# Nanobody edits against a Jiella head-tail adaptor protein

Target, the head-tail adaptor protein from Jiella (possibly one domain of it): MAEAGLLNERIAFDEKVATQGEGGGTVSGFAEQFVVAARRRYLRGGEGVQAARLEGRQPVVLTIRRSSQSQGITPEWRARDARSGVVYEIRSVEPSEDRRDLDLLCEVENP

Starting nanobody, numbered sequentially rather than by an antibody scheme: DVQLQASGGGSVQAGGSLRLSCVASQNISRFNVMGWYRQVPGSQRERVALIFYDYTFYAGSVEGRFTISRDNAKNSIYLQMNNLKPEDSAVYYCRASNGTDYWGQGTQVTVSS

In silico complex, binder last:
Amino acid sequence: MAEAGLLNERIAFDEKVATQGEGGGTVSGFAEQFVVAARRRYLRGGEGVQAARLEGRQPVVLTIRRSSQSQGITPEWRARDARSGVVYEIRSVEPSEDRRDLDLLCEVENP
Amino acid sequence: DVQLQASGGGSVQAGGSLRLSCVASQNISRFNVMGWYRQVPGSQRERVALIFYDYTFYAGSVEGRFTISRDNAKNSIYLQMNNLKPEDSAVYYCRASNGTDYWGQGTQVTVSS
């Protein structure tokens, strides 16, 4: 599906984890699991996308290779641009037809 | 609290057409992911078609033959299936999501050669 030359972005994937705080309670956080090359495509057309952008949400599709690392990604994780720190909220994880890639349907809430 | 009701399945000869419908109990504009999935016994459920905002995504095996659409006024999504093949036989499920997944009960499609 995606050619290697089109995977120009570096995206970190952070797992949502619970850790024990100093008071013994549970604290939710994120732990980086891996960083991979990704293709990023901002969705720009259509009335639905325009409405989302007015509400401060930017729909984005991230495409990565399917691997033993990426098969564990769920919508409870987050994706993050490794260079800029921009966080992508994952709404759906979709395999490609040939099953070599994953398409991550995401939103950025502070575009 | 959201219910999805799929219909429109049936038996058809290869080369034929069917239109699946999925009606939601609430306004579908609240979902940012809507789609159709299918499953045959013994296999994993697979995506057939999906709408994310105004964009559509198709499995390669159905691209050019199937069309997903939605009608917000009728709280419905549709799957128009043309040039059906025996390998398209499956139970078809509709899905809607806003972070929480809601699934229809499924509708059987059977394509005979």

All structures were predicted, and each edit's effect on binding was computed rather than measured.

## Variant 1: V33A and F52Y

In the starting binder, V33 in CDR1 rested on target S92, and F52 in CDR2 lay against target L43, P59 and L105. Changing them to alanine and tyrosine was computed to be unfavorable, so the start remained the running best.

No reliable placement on the target emerged. Lost packing or a hydroxyl pushed into a nonpolar patch could have been responsible, but the two edits could not be separated.

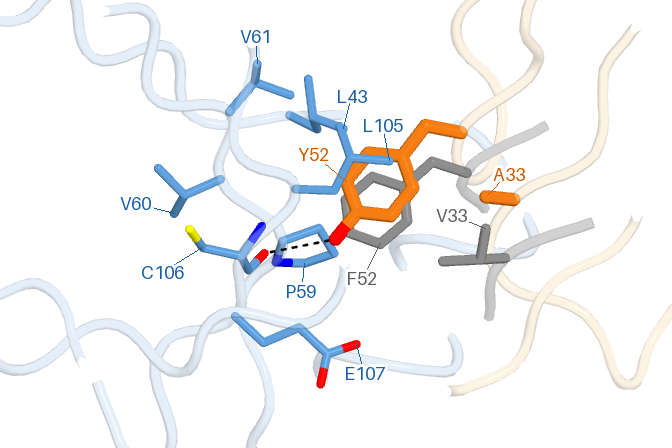
V33A and F52Y near target L43, P59, V61 and L105, with old side chains in gray, new ones in orange and target residues in blue. Here and below, any dashes link polar atoms that lie close in one sampled model; some don't hold up in repeat predictions, and the text doesn't count them.

## Variant 2: Y55L

Y55 in CDR2 touched target L43 and hydrogen-bonded to the backbone of target R44 and G45. Leucine here was computed to be favorable, and Y55L entered the running best.

L55 gave up those bonds and leaned on target R41 and L43. Elsewhere, binder R47 gained a salt bridge to target E94, while binder V33 and F52 reached target L105 and V61, respectively. Some contacts disappeared, including the bond from binder Y37 to target E94. A smaller nonpolar side chain may have let the whole binder seat better.

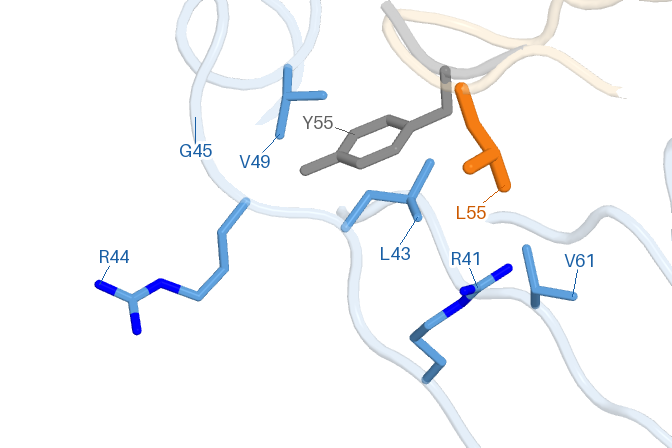
Y55L beside target R41, L43, R44 and G45.

## Variant 3: G99P

G99 in CDR3 only grazed target P75 and R91. Proline was computed to be unfavorable and was not kept.

P99 still brushed target R91, but CDR1 lost its packing against target R91, S92 and L105. Proline restricts the backbone and lacks an amide hydrogen, so it may have reshaped CDR3 and disturbed the neighboring loop.

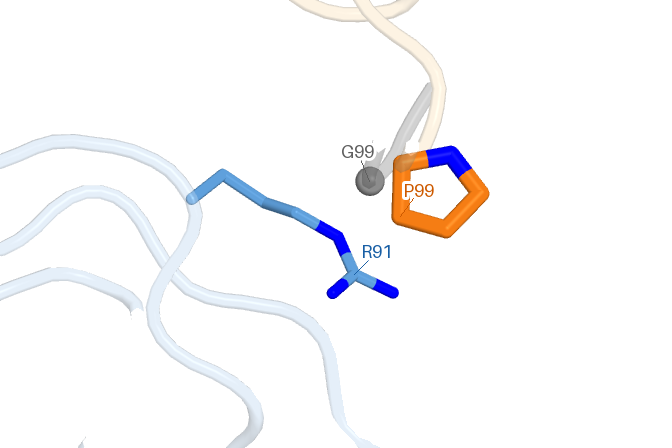
G99P near target R91, with the old binder superimposed on the new pose.

## Variant 4: L55D and F57L

These edits fell in CDR2, where L55 met target R41 and L43 and F57 covered target L105. The pair came out unfavorable in the computation and was dropped.

D55 formed a salt bridge with target R41 and still touched L43, while L57 lay against target D103 instead of L105. CDR1 again lost packing. The new charge pair apparently did not offset the lost nonpolar contact, though neither edit could be blamed alone.

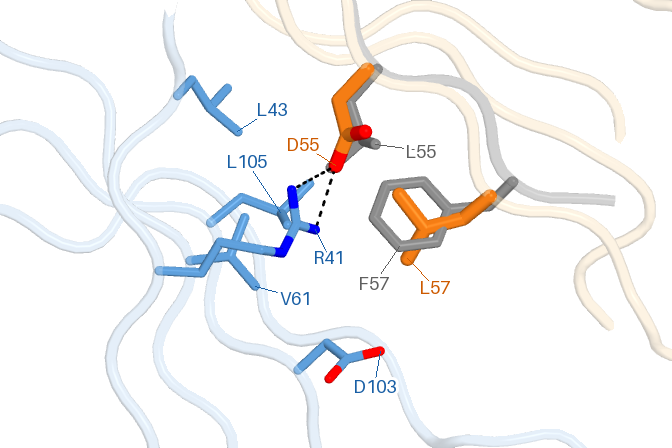
L55D and F57L with target R41, L43, D103 and L105.

## Variant 5: F52W

Binder F52 sat among target L43, P59, V61 and L105. Enlarging it to tryptophan was computed to be strongly unfavorable, leaving the running best unchanged.

W52 kept those neighbors and added target V60 and C106, yet binder N32 and V33 lost their packing on the target. The larger ring probably propped the binder away from its other contacts. Touching more residues at one position did not mean a better fit overall.

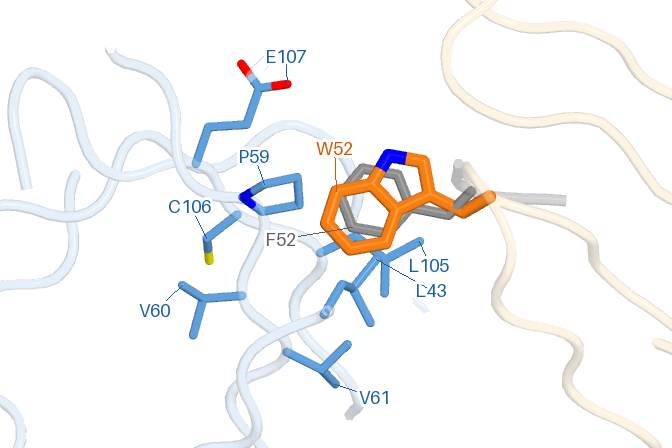
F52W among target L43, P59, V60, V61, L105 and C106.

## Variant 6: F52H and S97A

Histidine replaced F52 on the same nonpolar patch, and alanine replaced S97, a CDR3 residue in faint contact with target R91. The computed effect was highly unfavorable, and both edits were discarded.

The complex could not be modelled with confidence. A smaller, polar ring seemed a poor match for the target's leucines and proline, although S97A may have contributed.

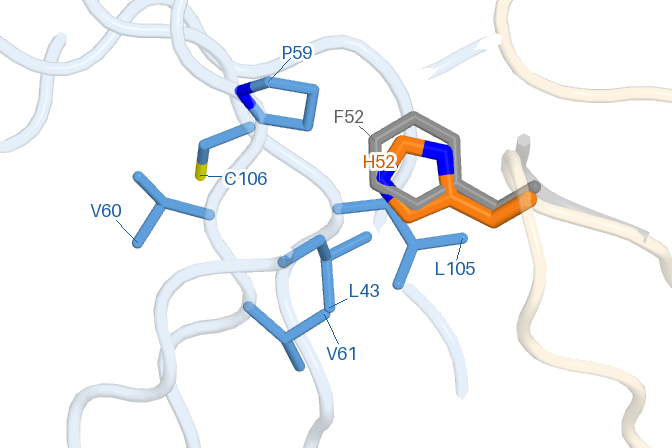
F52H near target L43, P59, V61 and L105.

## Variant 7: N32K

N32 in CDR1 lay against target R91 and hydrogen-bonded to target E107. The computation found lysine favorable, and N32K joined Y55L in the running best.

K32 lay along target R91 and E107 and formed a salt bridge with the glutamate. It also came close to the positive target R57, which lost its hydrogen bond to binder Y53. The charge pairing and longer side chain likely outweighed those costs.

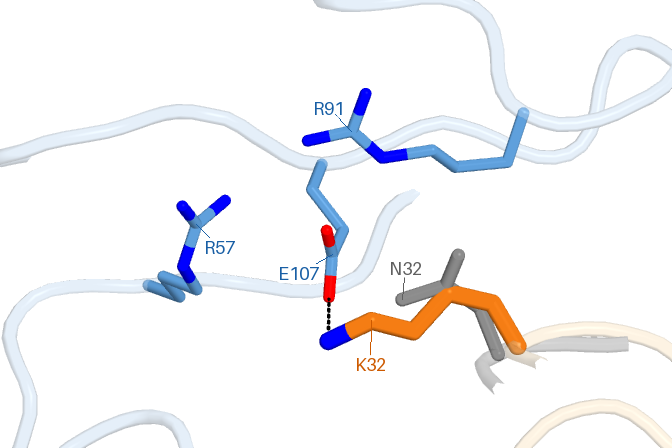
N32K with target R57, R91 and E107.

## Variant 8: F52V

In the updated running best, binder F52 contacted target L43, P59 and L105. Valine was computed to be very unfavorable and was set aside.

The prediction gave no dependable binding arrangement. Valine is nonpolar but short, and probably could not span the patch. Taken with the tryptophan result, this suggested that size and shape mattered as well as hydrophobicity.

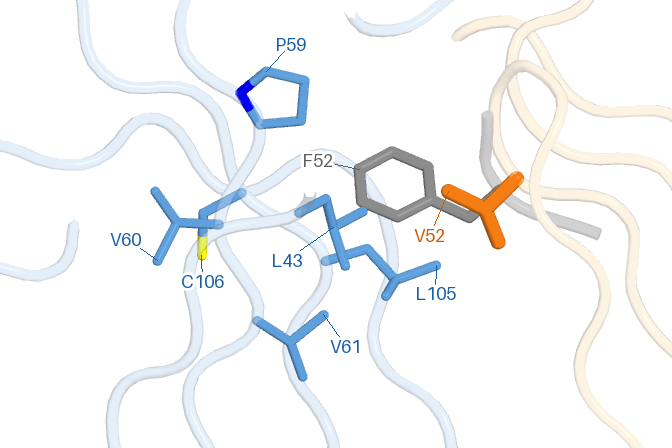
F52V near target L43, P59 and L105.

## Variant 9: Y53H

Y53 in CDR2 nestled against target L43, G48, V49, A52, P59 and E107, and hydrogen-bonded to E107. With histidine in its place, the computed change was sharply unfavorable, so tyrosine stayed.

H53 preserved the bond to target E107 but packed only against P59, losing the helical residues G48, V49 and A52. The hydrogen bond alone was apparently not enough, and much of tyrosine's value seemed to lie in its broad ring contact.

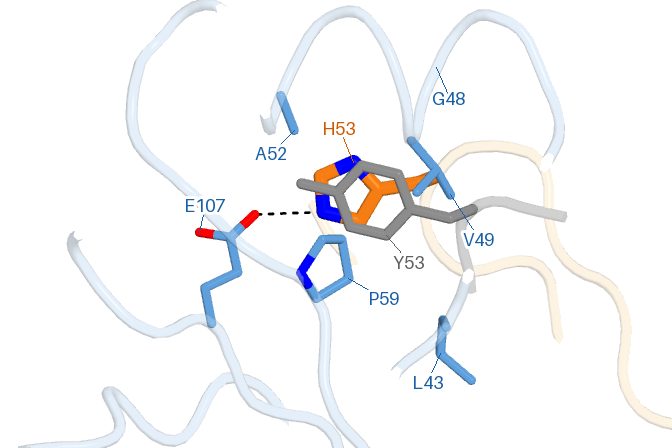
Y53H with target G48, V49, A52, P59 and E107.

## Variant 10: R95Q and G99M

Both edits were in CDR3. R95 hydrogen-bonded to target S92 and formed a salt bridge with target E94, while G99 skimmed target P75 and R91. Together they were computed to be heavily unfavorable, and neither was carried forward.

Neither Q95 nor M99 held a lasting contact with the target. Binder V33 moved from target S92 and L105 to R91, and binder E63 approached the like-charged target E97. Losing the arginine's charge was a plausible cause, but the added bulk at position 99 could also have mattered.

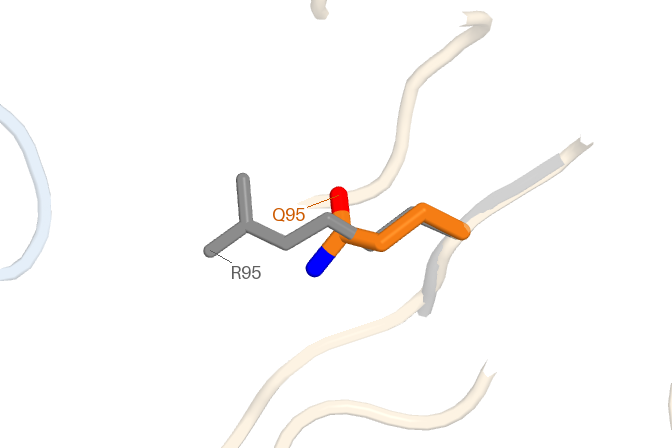
R95Q with the old binder superimposed on the new pose and no target residue near enough to show.

## Variant 11: Y53T

Threonine replaced binder Y53, which reached from target G48, V49 and A52 across to P59 and E107. This was computed to be deeply unfavorable, and the running best stood.

No trustworthy complex was obtained. Threonine retains a hydroxyl but has neither the ring nor the reach of tyrosine. As with histidine, failure to fill the space beside the target helix was the likely problem.

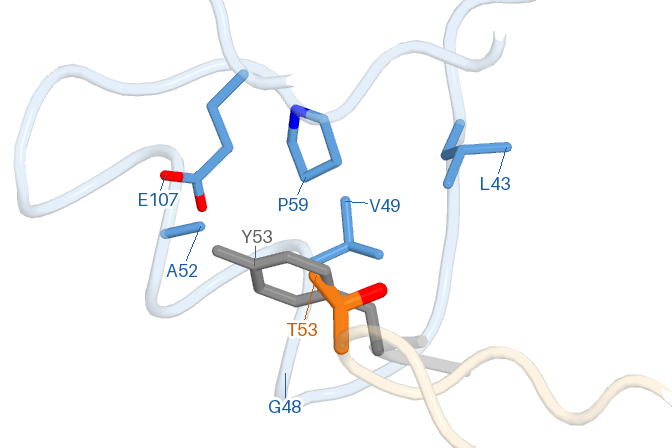
Y53T near target G48, V49, A52, P59 and E107.

## Variant 12: A59Y

A59 in CDR2 made only glancing contact with target E97. Tyrosine proved strongly unfavorable in the computation and was rejected.

Y59 merely brushed target E94 and P95, while binder R47 and F52 gained contact with target P95 and C106, respectively. These changes did not explain so large a penalty.

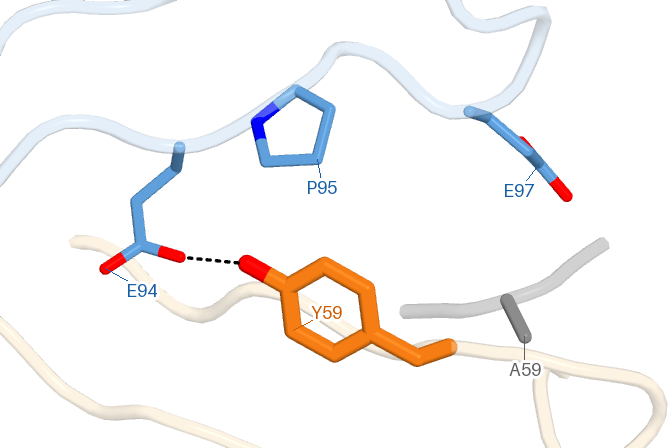
A59Y near target E94, P95 and E97.

## Variant 13: K32T and V33A

In CDR1, K32 paired with target E107 and lay against R91, while V33 touched target S92 and L105. Shortening both was computed to be unfavorable, so the originals were retained.

T32 and A33 only just reached the same partners, and the salt bridge was gone. Binder Y53 regained its bond to target R57, and binder S97 bonded to the backbone of target R91. Those gains seemed too small to replace the charge pair and packing, whose separate shares remained unknown.

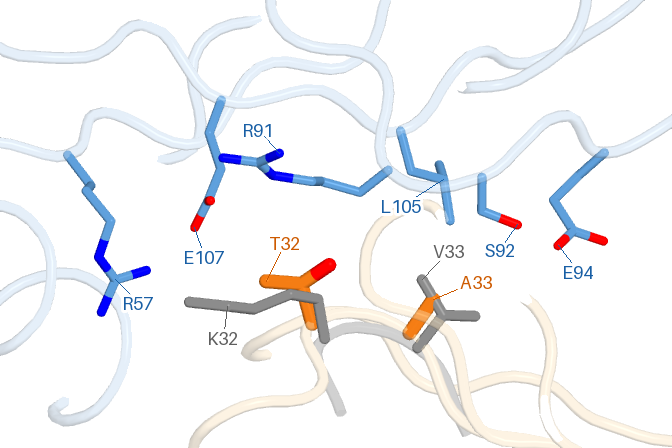
K32T and V33A with target R91, S92, L105 and E107.

## Variant 14: F57Y and S97T

Binder F57 rested on target L105, and binder S97 lightly touched target R91. Tyrosine and threonine at these positions were computed to be favorable, and both entered the running best alongside N32K and Y55L.

Y57 lay against target D103 and hydrogen-bonded to it, while T97 grazed target R91 and S92. A hydroxyl meeting a carboxylate offered a reasonable explanation, but neither edit was tested alone.

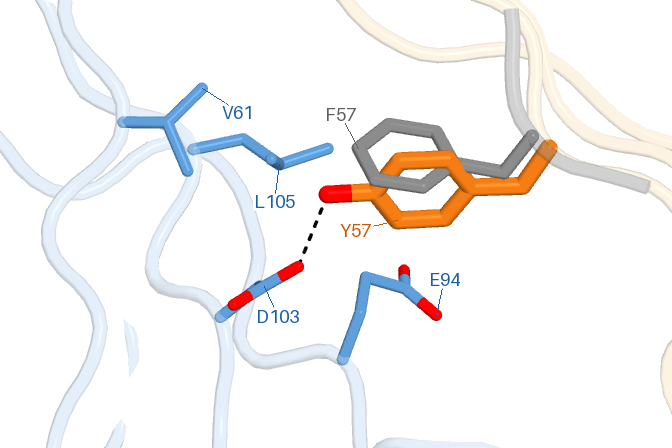
F57Y with target V61, E94, D103 and L105.

## Variant 15: R95W

Binder R95 still engaged target S92 by a hydrogen bond and E94 by a salt bridge. Tryptophan was computed to be severely unfavorable and was not adopted.

W95 found no persistent partner. Binder V33 and F52 gained contact with target R91, V33 left target S92 and L105, and binder R47 lost its bond to the backbone of target P95. Bulk apparently could not substitute for a positive, hydrogen-bonding group.

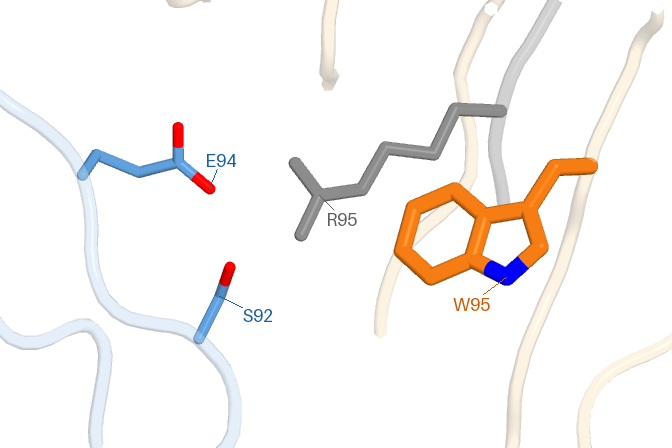
R95W near target S92 and E94.

## Variant 16: R95L

Leucine was next placed at binder position 95, removing arginine's links to target S92 and E94. The computed outcome was again very unfavorable, and arginine stayed.

L95 made no stable contact, and the binder shifted on the target. Binder V33 left target S92, and binder G99 lost a backbone-to-backbone hydrogen bond with target R91. Glutamine, tryptophan and leucine all lack the charge, suggesting that arginine helped hold this side of the interface in register.

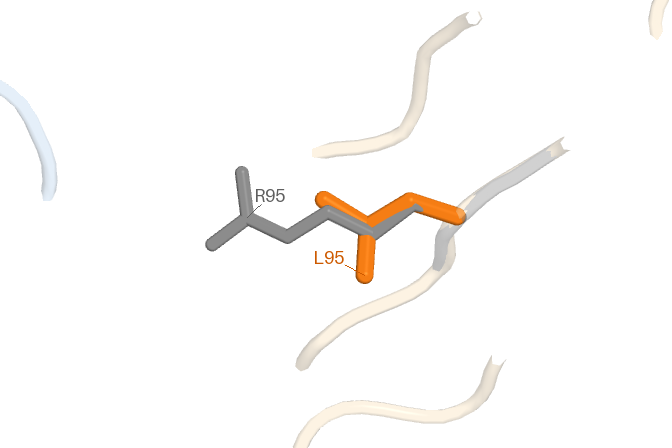
R95L with the old binder overlaid on the new pose and no target residue within drawing range.

## Variant 17: L50V and N98R

L50 in CDR2 lay across target E94 and L105, and N98 in CDR3 hydrogen-bonded to target R91. The combination was computed to be highly unfavorable and was left behind.

V50 reached only target E94, and R98 had no consistent contact. The bonds from binder R95 to target S92 and from binder G99 to target R91 also vanished. Valine may have been too short, and the new arginine may have been repelled by target R91, but the pairing left the cause unresolved.

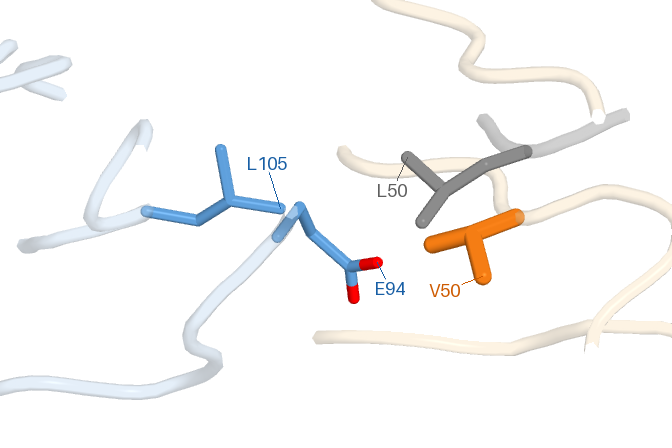
L50V with target E94 and L105.

## Variant 18: F52Y and R95L

These edits altered binder F52, on target L43, P59 and L105, and binder R95, bonded to target S92 and E94. Their computed effect was strongly unfavorable, and the running best was unchanged.

No credible pose was found. R95L alone had still given a shifted complex, so F52Y appeared to add harm, perhaps because its hydroxyl did not fit the nonpolar patch.

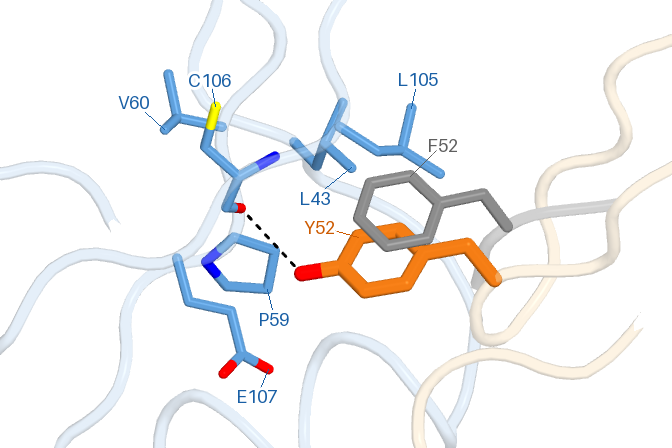
F52Y near target L43, P59, V60 and L105.

## Variant 19: D54S

D54 in CDR2 rested against target G45. Serine was computed to be about neutral, and the running best kept its aspartate.

S54 lightly brushed target L43, R44, G45 and V49. The aspartate had no salt bridge to lose, which may explain why another small polar residue served about as well.

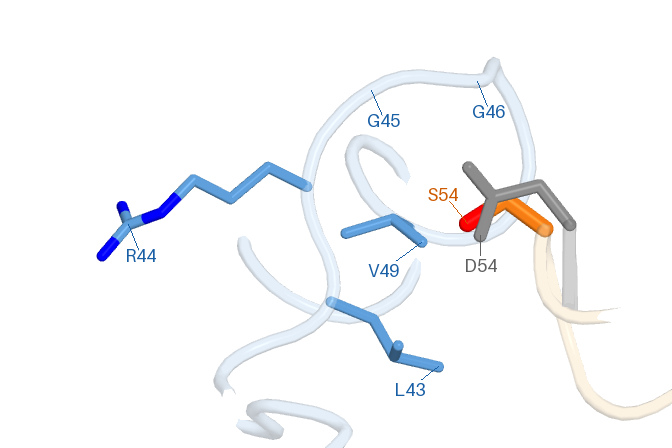
D54S beside target L43, R44, G45 and V49.

## The final design

The overall best was variant 14, carrying N32K, Y55L, F57Y and S97T. It was computed to be far more favorable than the start, with a confidently predicted interface.

Final sequence: DVQLQASGGGSVQAGGSLRLSCVASQNISRFKVMGWYRQVPGSQRERVALIFYDLTYYAGSVEGRFTISRDNAKNSIYLQMNNLKPEDSAVYYCRATNGTDYWGQGTQVTVSS

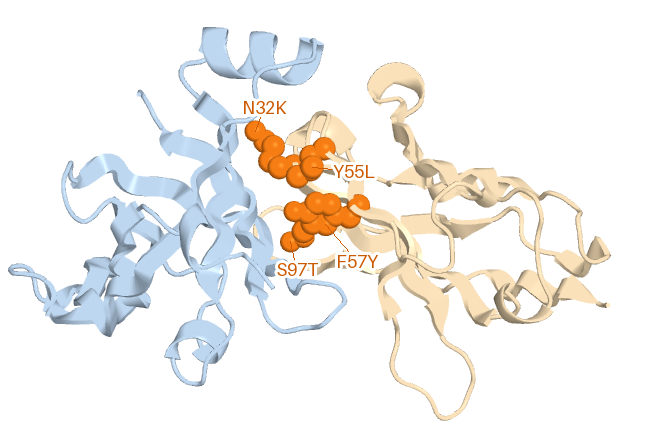
The final complex, with the target in pale blue, the binder in pale orange and side chains that differ from the start as orange spheres.

## What the predictions favored against this target

The predictions depended most clearly on binder F52, Y53 and R95. Target L43, P59 and L105 favored phenylalanine at position 52 over larger, smaller or more polar side chains. Position 53 favored tyrosine, which could cover target G48, V49 and A52 while bonding to E107. Position 95 favored arginine, paired with target S92 and E94.

Around these, the target's acidic residues were met by complementary binder groups: K32 at target E107, framework R47 at target E94, and Y57 at target D103, although Y57 was tested only together with T97. Leucine was preferred to tyrosine at binder position 55, beside target L43. Binder V33 and L50 covered target L105, and binder N98 and G99 hydrogen-bonded to target R91. Position 54 accepted either aspartate or serine.

The predictions argued against replacing F52, Y53 or R95 with any residue tried, and against tyrosine at 59 or proline at 99. Less certainly, because the edits came in pairs, they discouraged shortening positions 32, 33 and 50, or placing aspartate at 55 or arginine at 98. An added contact or salt bridge was not enough when packing elsewhere in the interface was lost.